The binder covers a surface made largely of β-strands, where hydrophobic side chains and accessible backbone lie among scattered charges. This surface belongs to a gluconolactonase from Acidobacteriota, possibly a single domain of it.

Target sequence: MFATLEPSIAAYHLAFGFDDYLYVAGPTTSSFDSIYRISPSGEVDRFFTGLGRPQGIAFDIDGHPYVVASYRGRRGIFRFRDPKKPELAVAGLNLVGLAFDRQENLMVVDSSSLYRVRLRILGKPLP

The starting design is a 91-residue minibinder that meets the target with its second helix, a short strand and several loop residues.

Starting sequence: HRFFADLFLLLRLLESKLKSVSSPRKKARIAQIFEQILFERLFQNSSSASRARPFGADDGDVYAIRFGRNFRRFFRFFRRLLRRFFGFFRR

Co-folded model of the target and the binder:
């Protein structure tokens, strides 16, 4: 059974963490949205609340999630080194998606372009 | 042309794979792997990548390709495909 989530005005974005939880970002009309996570058994909880329009999500090799969102007046990719204190890693007003490549770059997409950002951070290996 | 035909073929293969797998978690794993492969292929095929103004908050080089109509059409289909298989909510 797949988990039930609050309605989203855009497509959900998904990434598996090292904890085997499925992290889910789906913006709503509230502009005060959560990143949810779904356990292997299907139980849902909230990883973080208070993001605006959270969209793309991915993990680095150290297990830190990166989320495209708005937070405290800024928009871009926020990194959660501390689960309670996201920090702005990449600024960009229209970003919607991201994924790590296998060459320590962050691939980032907006409505008009695909960007390769040389962060020198390796992404979480995918199976 | 040939590159975009290949991209749309990949979308059809993804759709077929997602239909053939019953587990929502396995569908999610397949979709995540596909997205990484997709982004890598899109950028590697770019002969028009150009240096871009950094976003800020980073000190590395940034290279970009701009989307044309074919890329926008492709991304629209890709997002609709993902929504079809992963978008559930209570009414």
């Amino acid at each position: 059974m797949f988990a039930t989530l609050e309605p989203s005005i855009a497509a959900y974005h998904l990434a598996f963490g090292f904890d085997d939880y499925l992290y889910v970002a789906g913006p709503t009309t509230s502009s005060f949205d959560s990143i949810y996570r779904i356990s292997p058994s299907g139980e849902v909880d909230r990883f973080f609340t208070g993001l605006g329009r959270p969209q793309g999500i991915a993990f680095d090799i150290d297990g830190h999630p990166y989320v495209v969102a708005s937070y405290r007046g800024r928009r871009g990719i926020f990194r959660f080194r501390d689960p309670k204190k996201p920090e702005l890693a990449v600024a960009g007003l229209n970003l919607v998606g991201l994924a790590f490549d296998r060459q320590e770059n962050l691939m980032v997409v907006d409505s008009s372009s695909l960007y390769r950002v040389r962060l020198r951070i390796l992404g979480k290996p995918l199976p | 042309h040939r590159f975009f035909a290949d991209l749309f073929l990949l979308l059809r293969l993804l759709e077929s794979k997602l239909k053939s797998v019953s587990s929502p978690r396995k569908k999610a794993r397949i979709a995540q792997i596909f997205e990484q492969i997709l982004f890598e292929r899109l950028f590697q095929n770019s002969s028009s990548a150009s240096r871009a103004r950094p976003f800020g908050a980073d000190d590395g080089d940034v290279y970009a390709i701009r989307f044309g109509r074919n890329f926008r059409r492709f991304f629209r289909f890709f997002r609709r495909l993902l929504r079809r298989f992963f978008g559930f909510f209570r009414r």

All structures and binding outcomes here are computed rather than measured. Each variant is made from, and compared with, the template, meaning the best design so far. Substitutions are always in the binder, and target residues are identified as such.

Q: Does predicted binding drop in the Phe55→Tyr + Phe89→Leu variant?

A: No, it holds steady, and the template stays. In the loop before the binder's strand, Phe55 rests against target Val90, Ala91, Leu95, Tyr115 and Val117. The more polar tyrosine keeps only target Ala91, adding a backbone hydrogen bond to it. In the binder's tail, Leu89 gives up the phenylalanine's contact with target Pro7. The contacts do not explain why losing this packing costs so little.

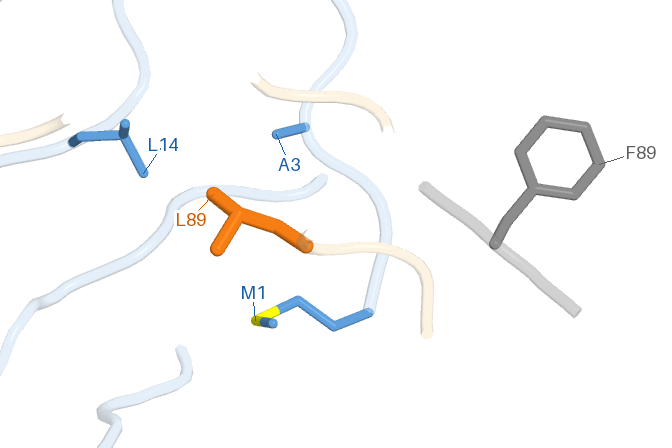
Phe89→Leu near target Met1, Ala3 and Leu14, with the old binder laid onto the new pose, the old side chain gray, the new one orange and target residues blue. In every panel, a dashed line is a polar contact in that particular model; the text goes by what most predictions agree on, which may be fewer bonds.

Q: Is the Ile65→Lys + Phe86→Met variant expected to bind worse than the template?

A: No, they are comparable, and neither substitution is kept. Just past the binder's strand, Lys65 preserves the backbone hydrogen bond to target Leu114 but loses the isoleucine's packing against it. Met86, still hydrophobic, takes over the phenylalanine's contact with target Leu14. Both positions seem to tolerate a different side chain here.

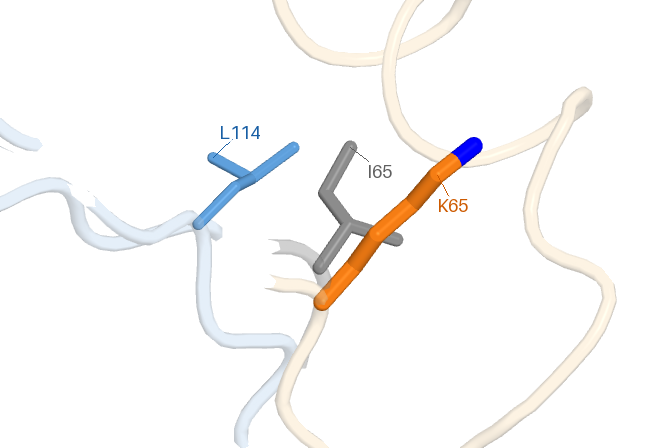
Ile65→Lys beside target Leu114.

Q: Does the Arg83→Phe + Phe88→Gln + Arg90→Gln variant retain, exceed or fall short of the template's predicted binding?

A: It retains it, leaving the template unchanged. These residues of the third helix and tail only graze the target, and their replacements do no more. The pose shifts, bringing binder Phe67 and Phe75 against target Ile9 while binder Phe39 leaves target Leu98, so gains and losses may cancel.

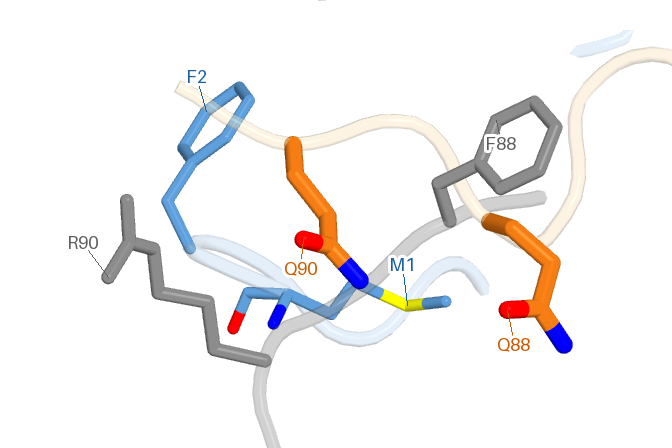
Arg90→Gln and Phe88→Gln near target Met1 and Phe2, with the old binder laid onto the new pose.

Q: Is Arg79→Phe + Phe89→Tyr likely to strengthen binding?

A: No, it is predicted to be neutral and is not kept. Arg79, in the third helix, hardly reaches the target, whereas phenylalanine settles against the ring of target His13. Meanwhile Tyr89 loses the tail's contact with target Pro7, so one aromatic contact may simply be traded for another.

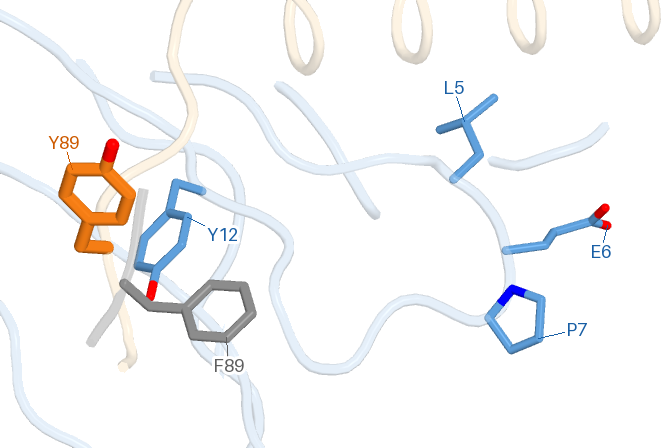
Phe89→Tyr with target Leu5, Glu6, Pro7 and Tyr12.

Q: Would Arg25→Lys + Arg29→Met + Glu40→His make the binder better?

A: Probably not; it looks worse in the prediction and is dropped. In the template's second helix, Arg25 and Arg29 form salt bridges with target Asp20, and binder Glu40 pairs with target Arg102. Methionine has no charge and histidine cannot supply a negative one, so lost charge pairing is a plausible cause. The variant cannot be placed reliably on the target, however, and its contacts are unknown.

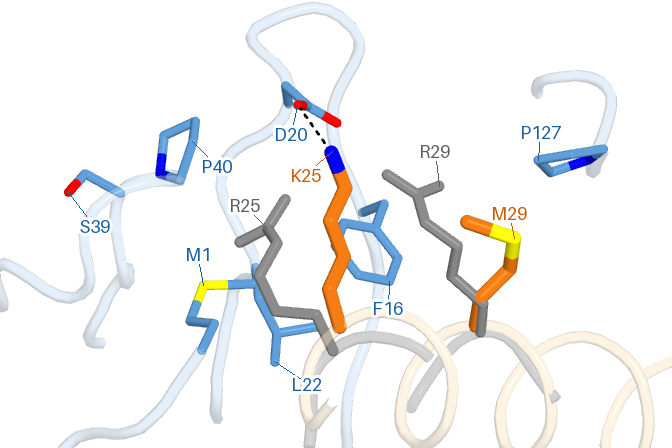
Arg25→Lys and Arg29→Met with target residues including Phe16, Asp20 and Pro40.

Q: Does modelled binding drop with Arg25→Tyr + Gly56→Phe + Phe89→Trp?

A: Yes, it drops, and the template stands. Tyr25 still lies against target Phe16 and Pro40 and hydrogen-bonds to the backbone of target Asp20, but loses the salt bridge and the bond to target Ser39. Phe56 only skims the surface, while Trp89 finds hydrophobic partners in target Phe2, Leu14, Leu22 and Ile38. The missing charge at position 25 may outweigh that extra packing.

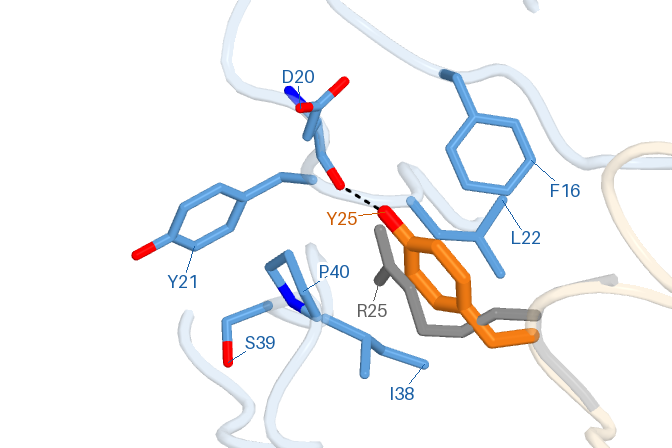
Arg25→Tyr with target residues including Phe16, Asp20, Ser39 and Pro40.

Q: Is the Pro54→Gly + Phe71→Lys variant predicted to bind worse than the template?

A: No, it is better, and it becomes the template. Neither original residue has a steady contact with the target. Afterwards, Gly54 just brushes target Ala91 and Lys71 still has no partner, so direct contacts do not explain the gain. Glycine may relax its loop, or lysine may suit an exposed spot on the third helix.

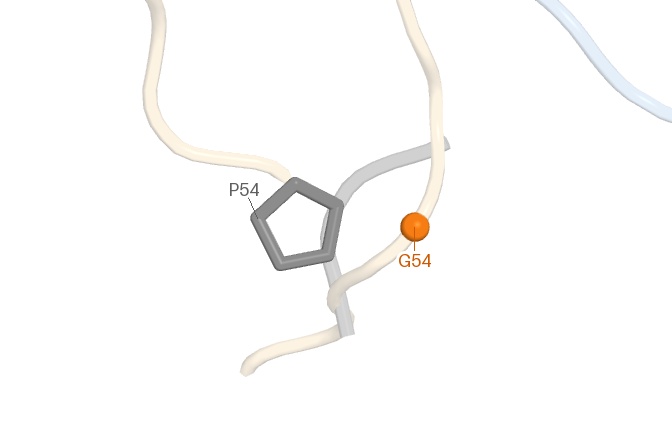
Pro54→Gly, with no target residue close enough to be drawn.

Q: Does Phe43→Met + Ile65→Pro retain, exceed or fall short of the template's computed binding?

A: It falls short and is set aside. In the second helix, Met43 touches target Met107, Leu114 and Arg116, just as phenylalanine does. Proline has no amide hydrogen to donate, and position 65 loses both its backbone hydrogen bond and its close packing with target Leu114. Binder Glu40 also loses its hydrogen bond to target Arg102. These losses may matter in this pose, but neither substitution can be blamed alone.

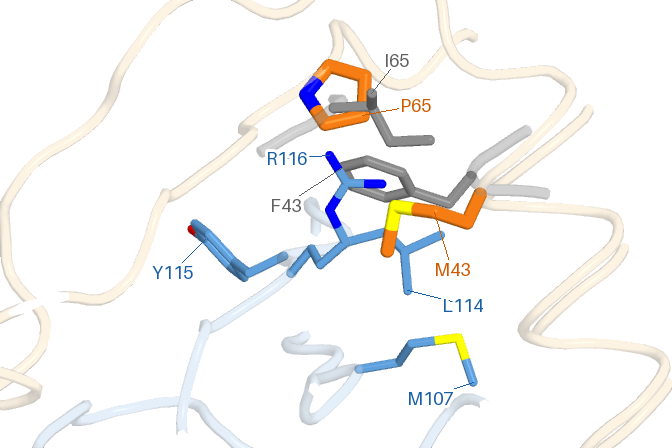
Phe43→Met and Ile65→Pro with target Met107, Leu114, Tyr115 and Arg116.

Q: Is Arg25→Lys + Arg66→Thr likely to strengthen binding?

A: No, it is predicted to weaken it, so the template stays. Lys25 keeps the positive charge, yet loses the salt bridge and hydrogen bond to target Asp20, along with the packing on target Pro40. Loop position 66 is marginal to the interface before and after. This suggests that the site needs arginine's reach and broad hydrogen-bonding group as well as its charge.

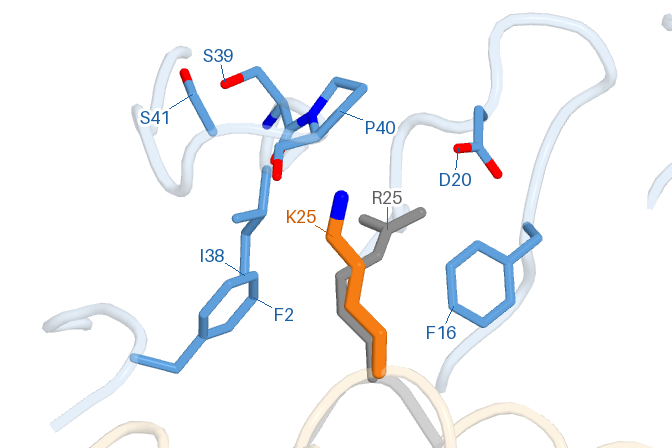
Arg25→Lys with target residues including Phe2, Phe16, Asp20 and Pro40.

Q: Would Gln36→Arg + Glu40→Arg make the binder better?

A: Probably not; its predicted binding looks worse, and it is discarded. In the second helix, Arg36 exchanges the glutamine's hydrogen bond to the backbone of target Phe100 for one to that of target Lys124. Arg40 replaces the salt bridge to target Arg102 with a neighbouring positive charge. Turning attraction into repulsion is a likely contributor.

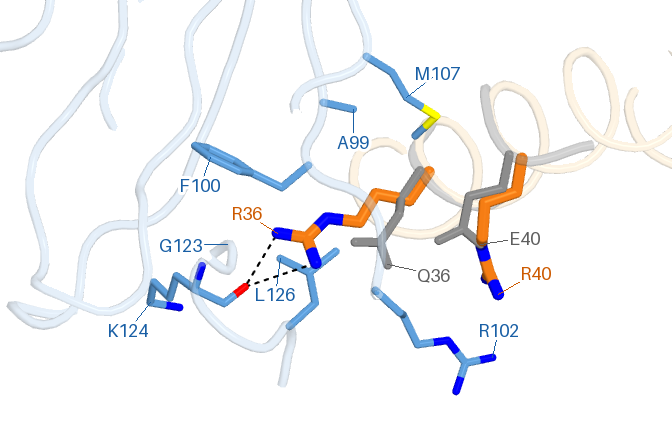
Gln36→Arg and Glu40→Arg with target residues including Phe100, Arg102 and Lys124.

Q: Does predicted binding drop in the Phe39→Ile + Glu40→Met variant?

A: Yes, it drops, and neither substitution is kept. Binder Phe39 spreads across a hydrophobic patch of target Leu98, Ala99, Met107 and Val109, whereas the smaller isoleucine reaches only target Met107 and Leu114. Met40 lies against target Asp101 and Met107 but cannot pair with target Arg102. Reduced coverage, the lost salt bridge or both could be responsible.

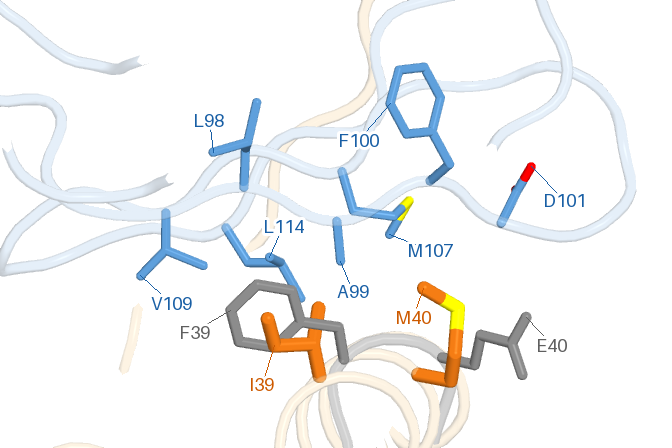
Phe39→Ile and Glu40→Met with target residues including Leu98, Asp101, Met107 and Leu114.

Q: Is the Ser23→Val + Tyr63→Trp + Arg83→His variant expected to bind worse than the template?

A: Yes, worse, so the template remains. In the binder's strand, Trp63 preserves the backbone hydrogen bond with target Arg116. Position 23 has no steady contact either way, and His83 loses only glancing ones around target Ile9. The contacts offer no clear reason for the decline.

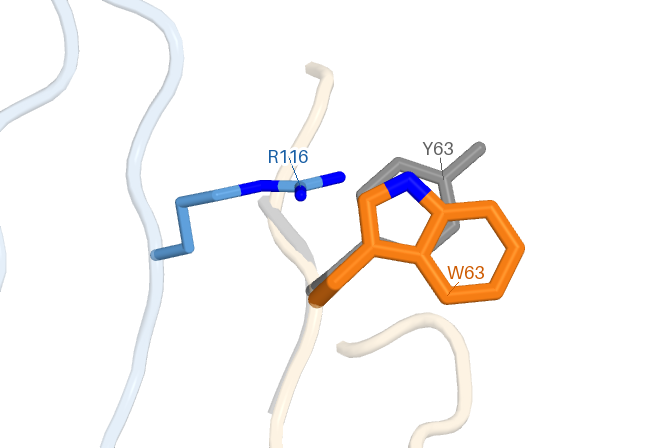
Tyr63→Trp beside target Arg116.

Q: Does Asp59→Asn + Lys71→Tyr + Gly87→Asp retain, exceed or fall short of the template's modelled binding?

A: It retains it and is not adopted. Loop positions 59 and 87 stay unengaged. Unlike lysine, Tyr71 reaches a target loop, hydrogen-bonding to the backbone of its Asp110 and leaning on its Ser111. A ring tipped with a hydroxyl suits such a polar spot, but this combination shows no net benefit.

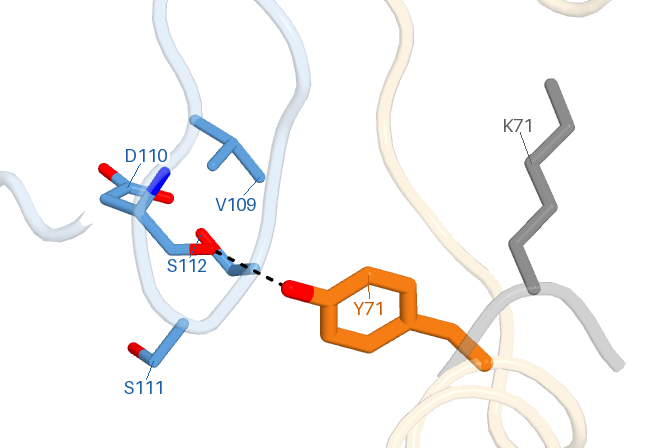
Lys71→Tyr with target Val109, Asp110, Ser111 and Ser112.

Q: Is Ala64→Arg + Lys71→Tyr + Arg79→Phe likely to strengthen binding?

A: Yes, that is the prediction, and all three enter the template. Ala64, just past the binder's strand, touches only target Tyr115; the longer arginine keeps that contact and hydrogen-bonds to target Ser113. Phe79 brings an idle position against target His13 and Val96, while Tyr71 makes no steady contact this time. Tyr71 and Phe79 each appear in an earlier neutral variant, which points to Arg64 or the combination without isolating either.

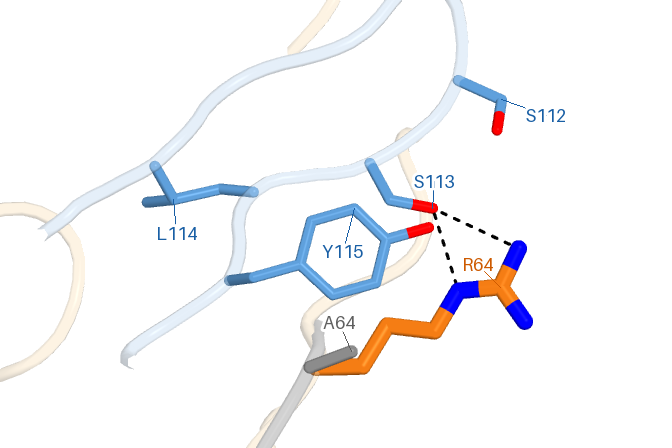
Ala64→Arg with target Ser112, Ser113, Leu114 and Tyr115.

Q: Would Glu35→Gln + Ile65→Pro make the binder better?

A: Probably, yes; predicted binding improves, and this becomes the template. In the second helix, Glu35 rests on target Ala99, whereas Gln35, whose amide can donate a hydrogen bond, bonds to the backbone of target Leu98. Pro65 again loses the backbone bond to target Leu114, but now the pose shifts. Binder Asp61 moves its backbone pairing from target Arg118 to target Arg116 and gains a salt bridge there. The strand seems to slide into a new register, which may explain why proline is tolerated here, unlike in the Phe43→Met + Ile65→Pro variant.

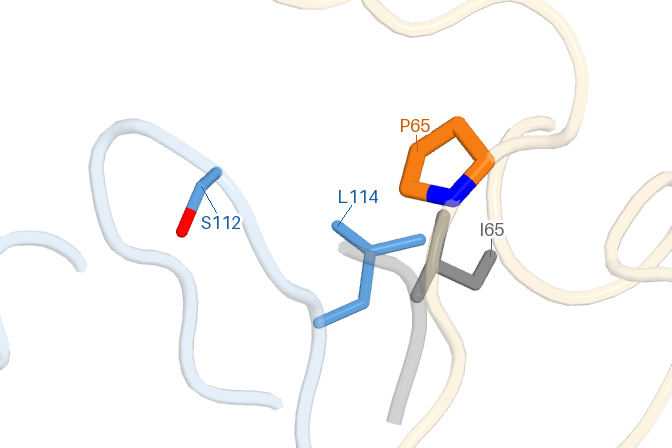
Ile65→Pro near target Ser112 and Leu114, with the old binder laid onto the new pose.

Q: Does computed binding drop with Phe43→Ile + Gly56→Pro + Asp58→Pro?

A: No, it holds steady, and the template is unchanged. Ile43 keeps target Met107 and Leu114 but lacks the ring's reach to target Tyr115 and Arg116. Pro56 gains packing on target Val90 and Ala91, while Pro58 stays unengaged. The loop's new hydrophobic contact may offset the helix's loss.

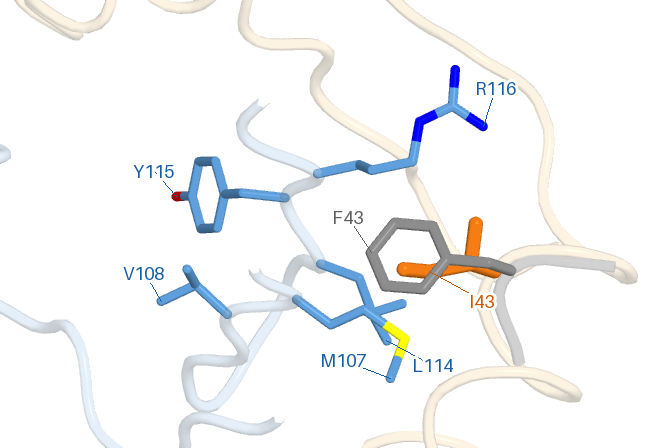
Phe43→Ile with target residues including Met107, Leu114, Tyr115 and Arg116.

The best design overall carries Glu35→Gln + Pro54→Gly + Ala64→Arg + Ile65→Pro + Phe71→Tyr + Arg79→Phe, and is predicted to bind far better than the start.

Final sequence: HRFFADLFLLLRLLESKLKSVSSPRKKARIAQIFQQILFERLFQNSSSASRARGFGADDGDVYRPRFGRNYRRFFRFFFRLLRRFFGFFRR

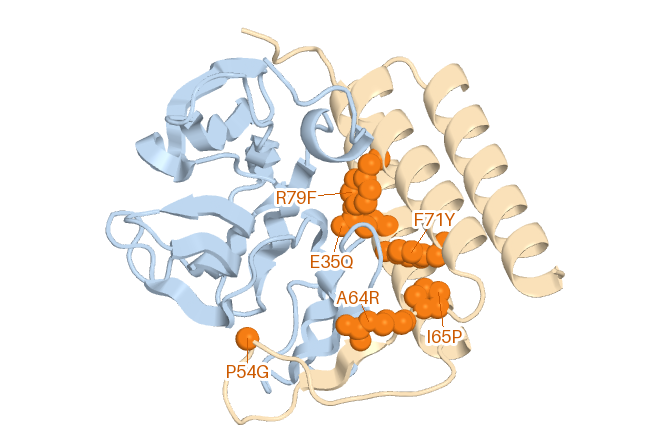
The whole final complex, with the target pale blue, the binder pale orange and side chains that differ from the start as orange spheres.

The predictions favor a second helix with matching charges toward both ends: arginines at 25 and 29 for target Asp20, and glutamate at 40 for target Arg102. Between them, glutamines at 32, 35 and 36 hydrogen-bond to the target's backbone. Binder Phe39 and a hydrophobic residue at 43 cover the patch around target Met107.

They also favor binder residues 59, 61 and 63 pairing backbone to backbone with target Arg118, Arg116 and Leu114, with aspartates at 59 and 61 meeting target Arg120 and Arg116. In the final model, the third helix adds an aromatic face of Tyr71, Phe75 and Phe79, spanning the surface from target Ser111 to target His13.

The changes to avoid, though each is seen only alongside others, are replacing binder Arg25, even with lysine, removing or reversing the charge of binder Glu40, and possibly shrinking binder Phe39. Substitutions in the binder's tail, from 86 to 90, appear in no variant predicted to bind better.